Target, a polyketide cyclase from Pseudomonadota: MFQALHQHLSGEFTLPLDIDSAYPLFTPSGETLWVPDWQPQYFHPANGHTSAGMVFSTGHGGETTLWTLADYDPASYRYCYVRVTPGSRLVQVAVSCQALDAANTRVCVSYTLTGLSEAGNVAIRDFATGYHAMLAEWRSLILAWRDSTGQP

Starting design, an 83-residue helical minibinder: SDEEARELQARIRGYFDAGQLLPASVATRRLVREHPGNPENERVIREVLEEALEQEKTASSENLWKYESLIRALAEALEALAQ

The site on the target has an acidic patch at Asp18 and Asp20, beside a more hydrophobic surface formed by Tyr23, Pro24 and Tyr77. Around these lie Asp73 to Ser76, a helical stretch from Ser29 to Leu33, a loop carrying His49, and the tail ending in Gln151 and Pro152.

All structures and binding changes here are computed predictions, not measurements. Each round makes substitutions in the template, the best design up to that point.

## Round 1

Together, Y15F, V26A, K66R and R72K are predicted to impair binding severely. The variant has no reliable placement on the target, so any explanation rests on the template's contacts. Phenylalanine lacks the hydroxyl with which binder Tyr15 hydrogen bonds to target Asp18 and Asp20. Alanine would also cover less of target Asp20, Tyr23, Pro24 and Tyr77 than Val26 does.

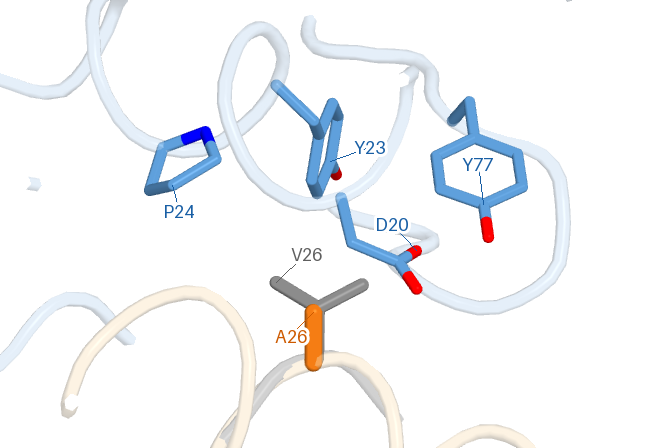
V26A overlaid on the template's pose by target Asp20, Tyr23, Pro24 and Tyr77, with the old side chain gray, the new one orange and target residues blue. Here and below, any dashes link polar atoms that lie close in one sampled model; only those that persist from model to model count as bonds in the text.

## Round 2

E4A, Q20L, L21P and V48I greatly impair predicted binding, leaving no clear binding mode. In the template, binder Gln20 rests against target Gln151, and the backbone of Leu21 hydrogen bonds to that of target Pro152. Proline has no amide hydrogen and restricts the backbone, so it may disrupt this pairing. Binder Glu4 and Val48 make no lasting target contact.

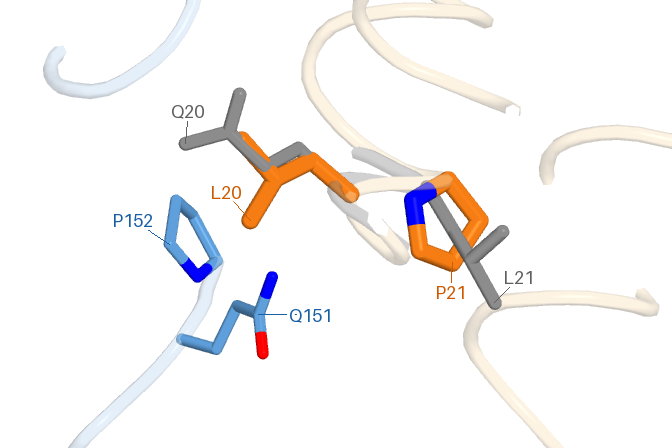
Q20L and L21P overlaid on the template's pose beside target Gln151 and Pro152.

## Round 3

The pair R33E and E68K is predicted to impair binding sharply, and the complex becomes uncertain. Binder Arg33 forms a salt bridge with target Asp73, so glutamate probably turns attraction into repulsion. Binder Glu68 only grazes target His49, though its charge reversal could also contribute.

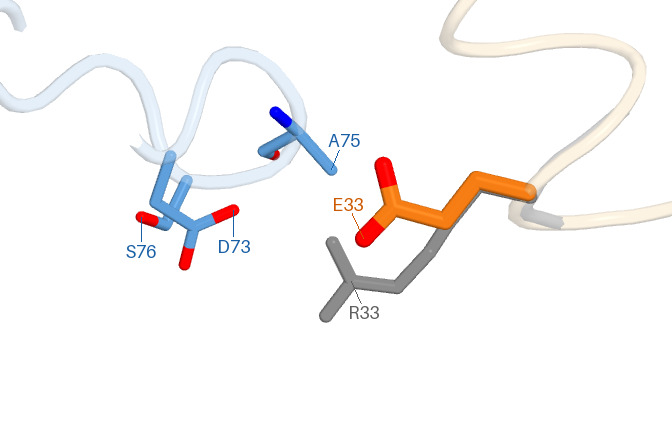
R33E overlaid on the template's pose near target Asp73, Ala75 and Ser76.

## Round 4

With A18L and K66N, modelled binding is heavily impaired and no dependable complex emerges. Both binder positions hold the target's tail through hydrogen bonds to Gln151, and Lys66 also lies against target Pro152. Asparagine may be too short to reach as lysine does.

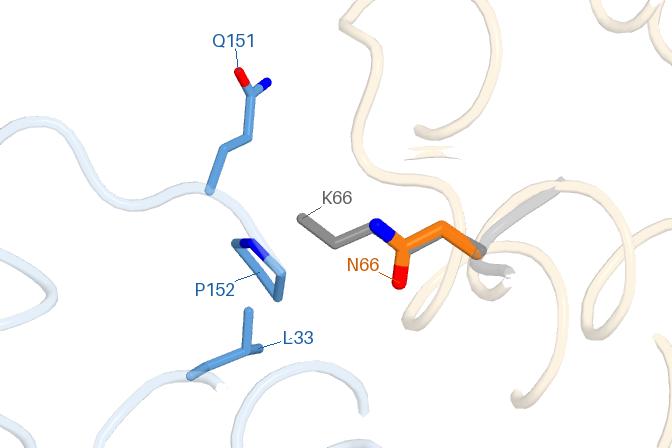
K66N overlaid on the template's pose near target Leu33, Gln151 and Pro152.

## Round 5

P23R with K66L is predicted to impair binding greatly, leaving the binder's position unresolved. Binder Pro23 nestles against target Asp20, Ser21 and Pro152, where arginine may be too bulky despite its complementary charge. Leucine at 66 cannot supply lysine's side-chain hydrogen bond to the target's tail.

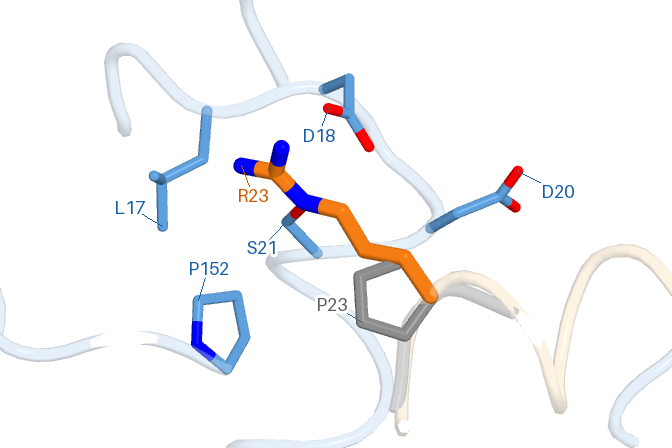
P23R overlaid on the template's pose among target Asp18, Asp20, Ser21 and Pro152.

## Round 6

Combining Q20V, P23H and R72T strongly impairs predicted binding, with no trustworthy placement. Histidine again puts a larger side chain in the space binder Pro23 occupies. Threonine is unlikely to span the distance over which binder Arg72 hydrogen bonds to target His49.

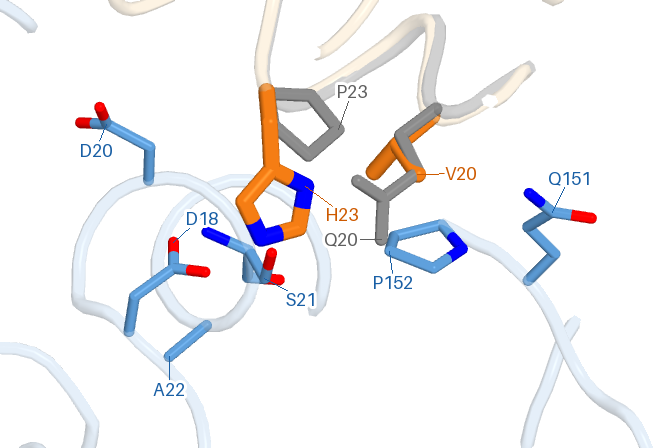
P23H and Q20V overlaid on the template's pose near target Asp20, Ser21, Gln151 and Pro152.

## Round 7

Y15H and R72N are predicted to improve binding, and both enter the template. Binder His15 keeps the hydrogen bond and packing with target Asp20 but gives up the bond to Asp18. Binder Asn72 still touches target His49, without hydrogen bonding.

Elsewhere, binder Arg11 gains a hydrogen bond to target Tyr77, while Lys66 loses its packing against target Pro152. The smaller ring may let the first helix settle better beside the acidic patch, although the two substitutions cannot be separated.

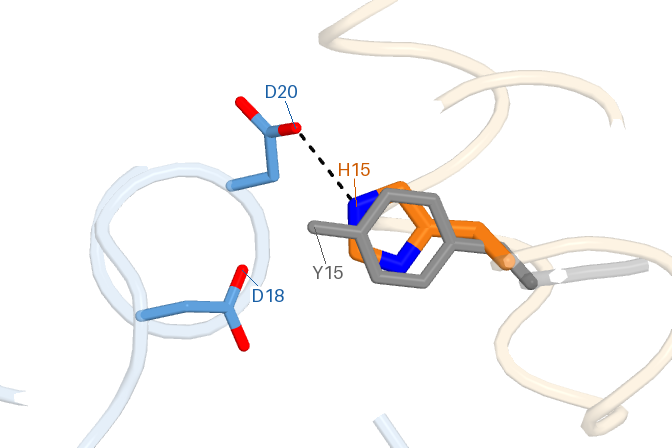
Y15H beside target Asp18 and Asp20.

## Round 8

E3R, H15K, W65Y and N72R impair predicted binding by a wide margin, and the interface is poorly defined. Binder Trp65 lies against target Ser29 and Leu33, which tyrosine's smaller ring may cover less well. Lysine at 15 suits the charge of target Asp20 but lacks histidine's compact, flat shape.

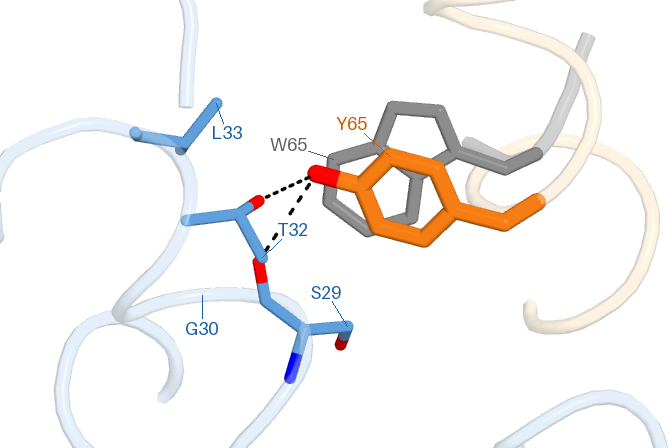
W65Y beside target Ser29, Gly30, Thr32 and Leu33.

## Round 9

The set Q20Y, L74Q and A77T is predicted to impair binding severely, giving no reliable complex. Binder Gln20 only brushes target Pro152, and Leu74 and Ala77 have no persistent target partner, so the contacts do not explain the loss. An effect on the binder's fourth helix is possible, since threonine favors helices less than alanine.

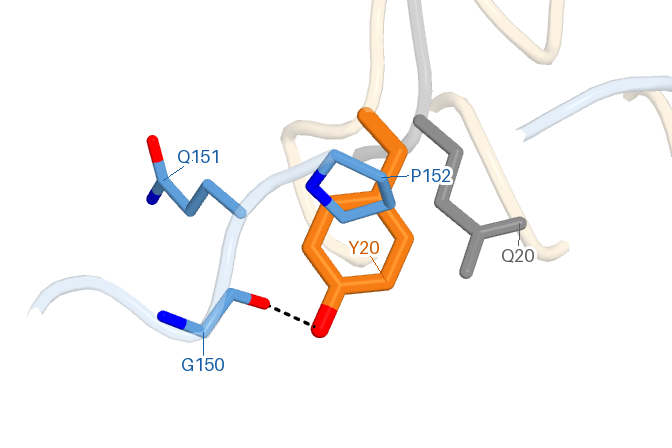
Q20Y beside target Gly150, Gln151 and Pro152.

## Round 10

After Q20A and V26L, predicted binding is greatly impaired and the binding mode is unclear. Binder Val26 sits against target Asp20, Tyr23 and Pro24. Leucine is also hydrophobic but reaches farther, and may hold the surfaces apart. Binder Gln20 has little contact to lose, though its replacement cannot be ruled out as a cause.

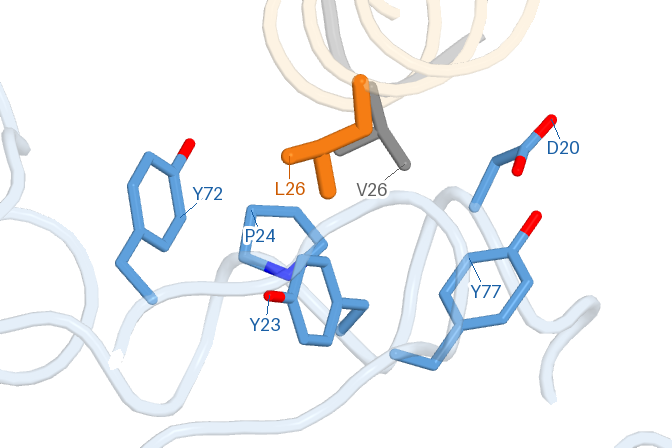
V26L overlaid on the template's pose by target Asp20, Tyr23, Pro24 and Tyr77.

## Round 11

Together, A18R, Q20Y, N72R and A80E improve predicted binding and are carried forward. Binder Tyr20 packs against target Pro152, a pairing of aromatic ring and proline that is often favorable. The restored Arg72 regains its hydrogen bond to target His49, while binder Arg30 loses one to target Tyr77. Binder Arg18 and Glu80 make no sustained target contact.

Q20Y and N72R also appear in the losses of rounds 9 and 8, respectively, so neither guarantees a gain.

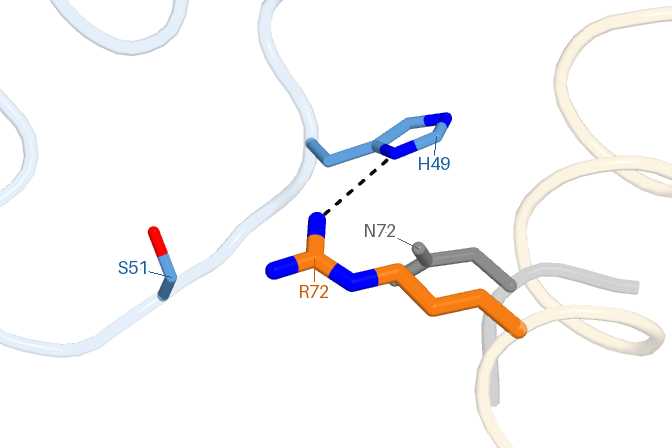
N72R beside target His49 and Ser51.

## Round 12

H15Y, Y20W and E80A are predicted to impair binding sharply. Yet binder Tyr15 recovers its hydrogen bond to target Asp18, Trp20 still meets target Pro152, and position 80 stays out of steady contact. Binder Arg30 moves its hydrogen bond from the backbone of target Ala75 to Tyr77. These contacts offer no clear explanation, and show that an added hydrogen bond need not mean a better design.

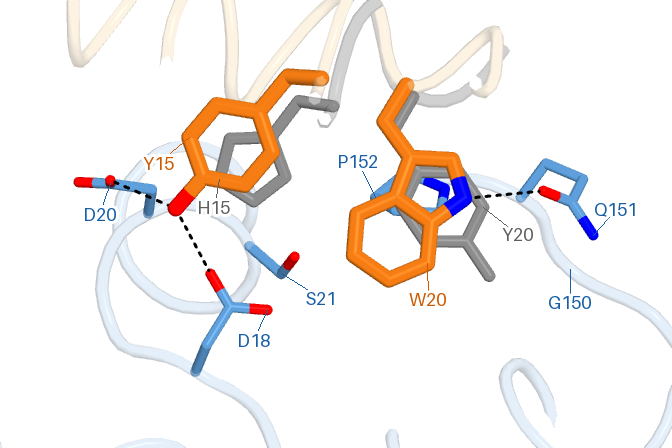
H15Y and Y20W with target Asp18, Asp20, Gln151 and Pro152.

## Round 13

Introducing R30F and W65H heavily impairs modelled binding and leaves the complex unresolved. Binder Arg30 lies along target Tyr77 and hydrogen bonds to the Ala75 backbone; phenylalanine could at most replace the packing. Histidine at 65 offers target Leu33 a smaller, more polar ring than tryptophan.

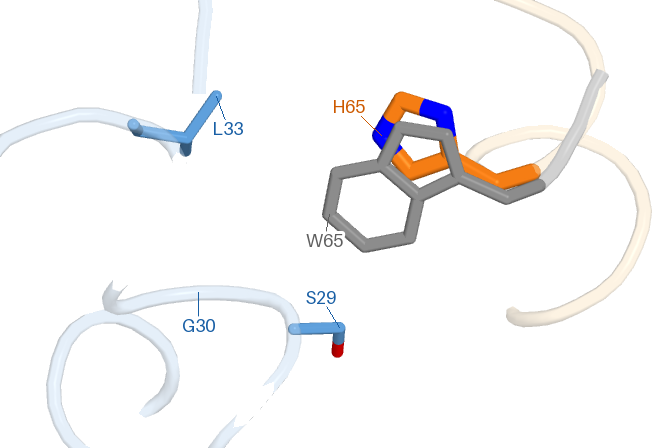
W65H overlaid on the template's pose near target Ser29, Gly30 and Leu33.

## Round 14

With L53R, L74Q and A75T, binding is predicted to improve, and the variant becomes the template. These positions in the binder's third and fourth helices have no steady hold on the target before or after, so direct contacts do not account for the gain. The substitutions may alter how the helices support the binding face. L74Q is evidently tolerated here, despite featuring in round 9.

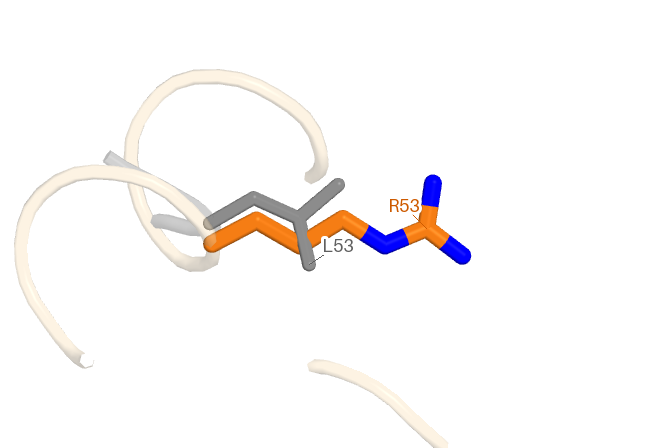
L53R, with no target residue near enough to draw.

## Round 15

V26N, R30Y, K66E and R72T are predicted to impair binding greatly, with no convincing placement. Asparagine brings a polar amide to the largely hydrophobic patch under binder Val26. The other substitutions endanger hydrogen bonds to target Ala75, Gln151 and His49. Charged glutamate, in particular, cannot donate to a backbone carbonyl as binder Lys66 can.

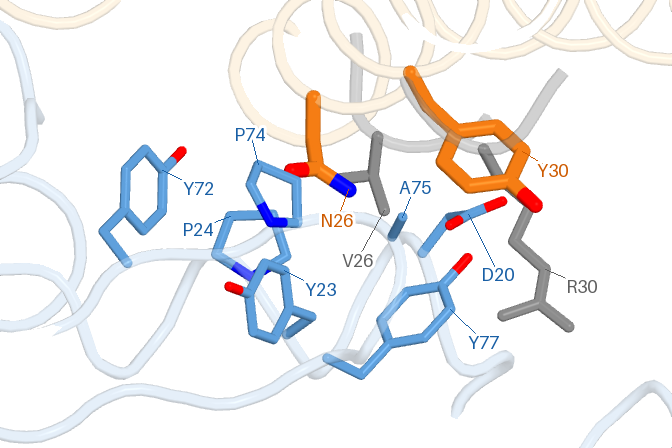
V26N and R30Y near target Tyr23, Pro24, Ala75 and Tyr77.

## Round 16

Y20L, R30K and E50A strongly impair predicted binding, and the binder adopts a different pose. Binder Leu20 meets target Ala136 and Glu137 instead of Pro152. Lys30 keeps arginine's charge but has no stable target contact, and position 50 still has none. Losing both the aromatic ring and the guanidinium group may weaken the original arrangement.

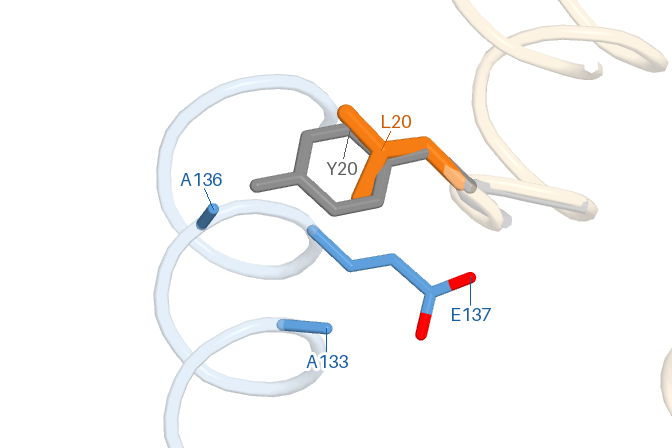
Y20L near target Ala133, Ala136 and Glu137, with the old binder overlaid on the new pose.

## Round 17

The combination A27E, R29K, R30E and K66R is predicted to impair binding severely, leaving the interface uncertain. Binder Ala27 sits just within reach of target Asp20, so glutamate there may be repelled. R30E adds more negative charge and removes the donor to target Ala75. The other substitutions keep their charge but change the shapes facing target Pro74 and the tail.

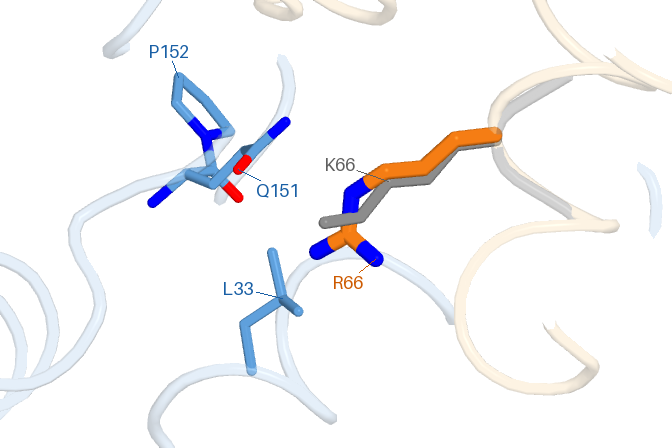
K66R overlaid on the template's pose near target Leu33, Gln151 and Pro152.

## Round 18

With G19T, R30V and R72T, predicted binding is far weaker and no clear complex forms. The backbone of binder Gly19 hydrogen bonds to target Gln151, possibly in a loop conformation that threonine disfavors. The short, branched replacements at 30 and 72 probably cannot reproduce arginine's bonds to target Ala75 and His49.

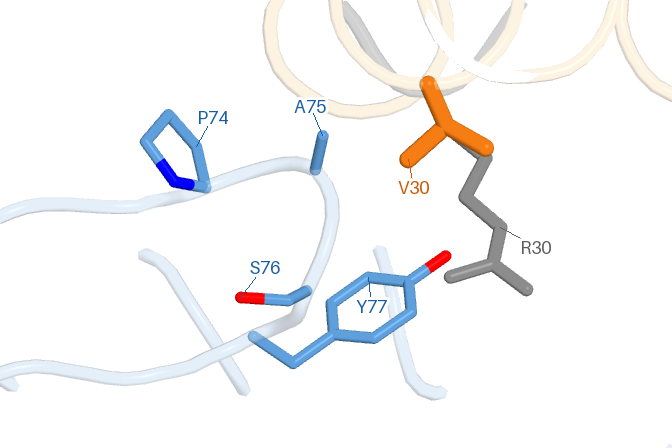
R30V overlaid on the template's pose by target Pro74, Ala75, Ser76 and Tyr77.

## Round 19

R29Q, R30F, W65Q and K66H greatly impair predicted binding, and the binder cannot be placed reliably. All four positions touch the target in the template. Glutamine at 65 removes the aromatic surface over target Leu33, while the substitutions at 30 and 66 likely cost hydrogen bonds to the target's backbone. Their separate shares are unknown.

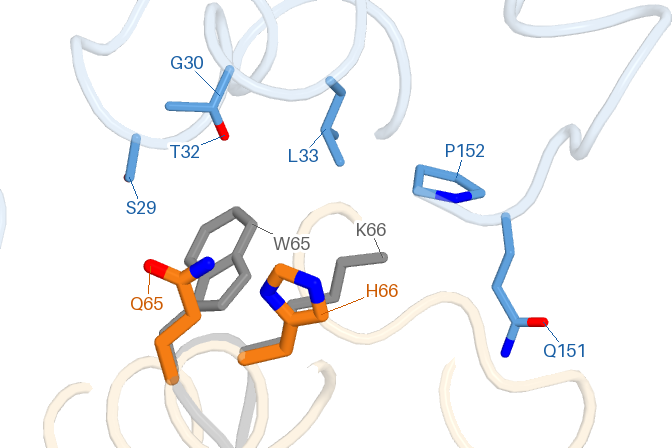
W65Q and K66H overlaid on the template's pose near target Ser29, Leu33, Gln151 and Pro152.

## The resulting design

The best design is the template from round 14: SDEEARELQARIRGHFDRGYLLPASVATRRLVREHPGNPENERVIREVLEEAREQEKTASSENLWKYESLIRAQTEALEELAQ

It carries Y15H, A18R, Q20Y, L53R, L74Q, A75T and A80E, with position 72 back at its original arginine. It is predicted to bind far better than the starting design, with a confidently modelled interface.

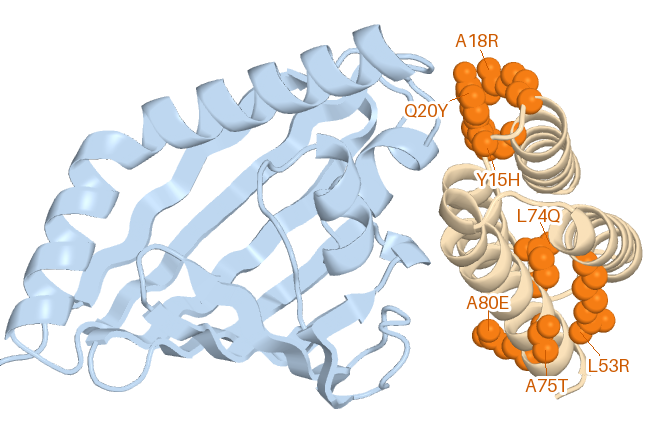
The final complex, with the target pale blue, the binder pale orange and side chains that differ from the start as orange spheres.

## What the target wants

Every round combines substitutions, so preferences at single positions are inferences. The predictions favor compact nonpolar packing from the binder's second helix: Leu22 on target Pro24 and Pro152, Pro23 by Asp20 and Ser21, and Val26 against Tyr23, Pro24 and Tyr77. They also favor aromatic rings nearby, with binder Trp65 over target Ser29 and Leu33, and Tyr20 against Pro152.

Around this packing, the favored side chains are hydrogen bond donors, mostly long and positively charged. Binder Arg11 and His15 engage target Asp20, Arg33 pairs with target Asp73, and Arg72 reaches target His49. Binder Arg30 and Lys66 bond to the target backbone at Ala75 and Gln151, while Arg29 rests on target Pro74.

On the binder, the predictions argue against bulk at 23, a different size or polarity at 26, smaller side chains at 65, and acidic residues at 27, 30, 33 or 66. They also favor leaving the backbone around Gly19 and Leu21 undisturbed, and keeping Arg30 and Lys66, where even replacements of like charge appear only in much poorer designs.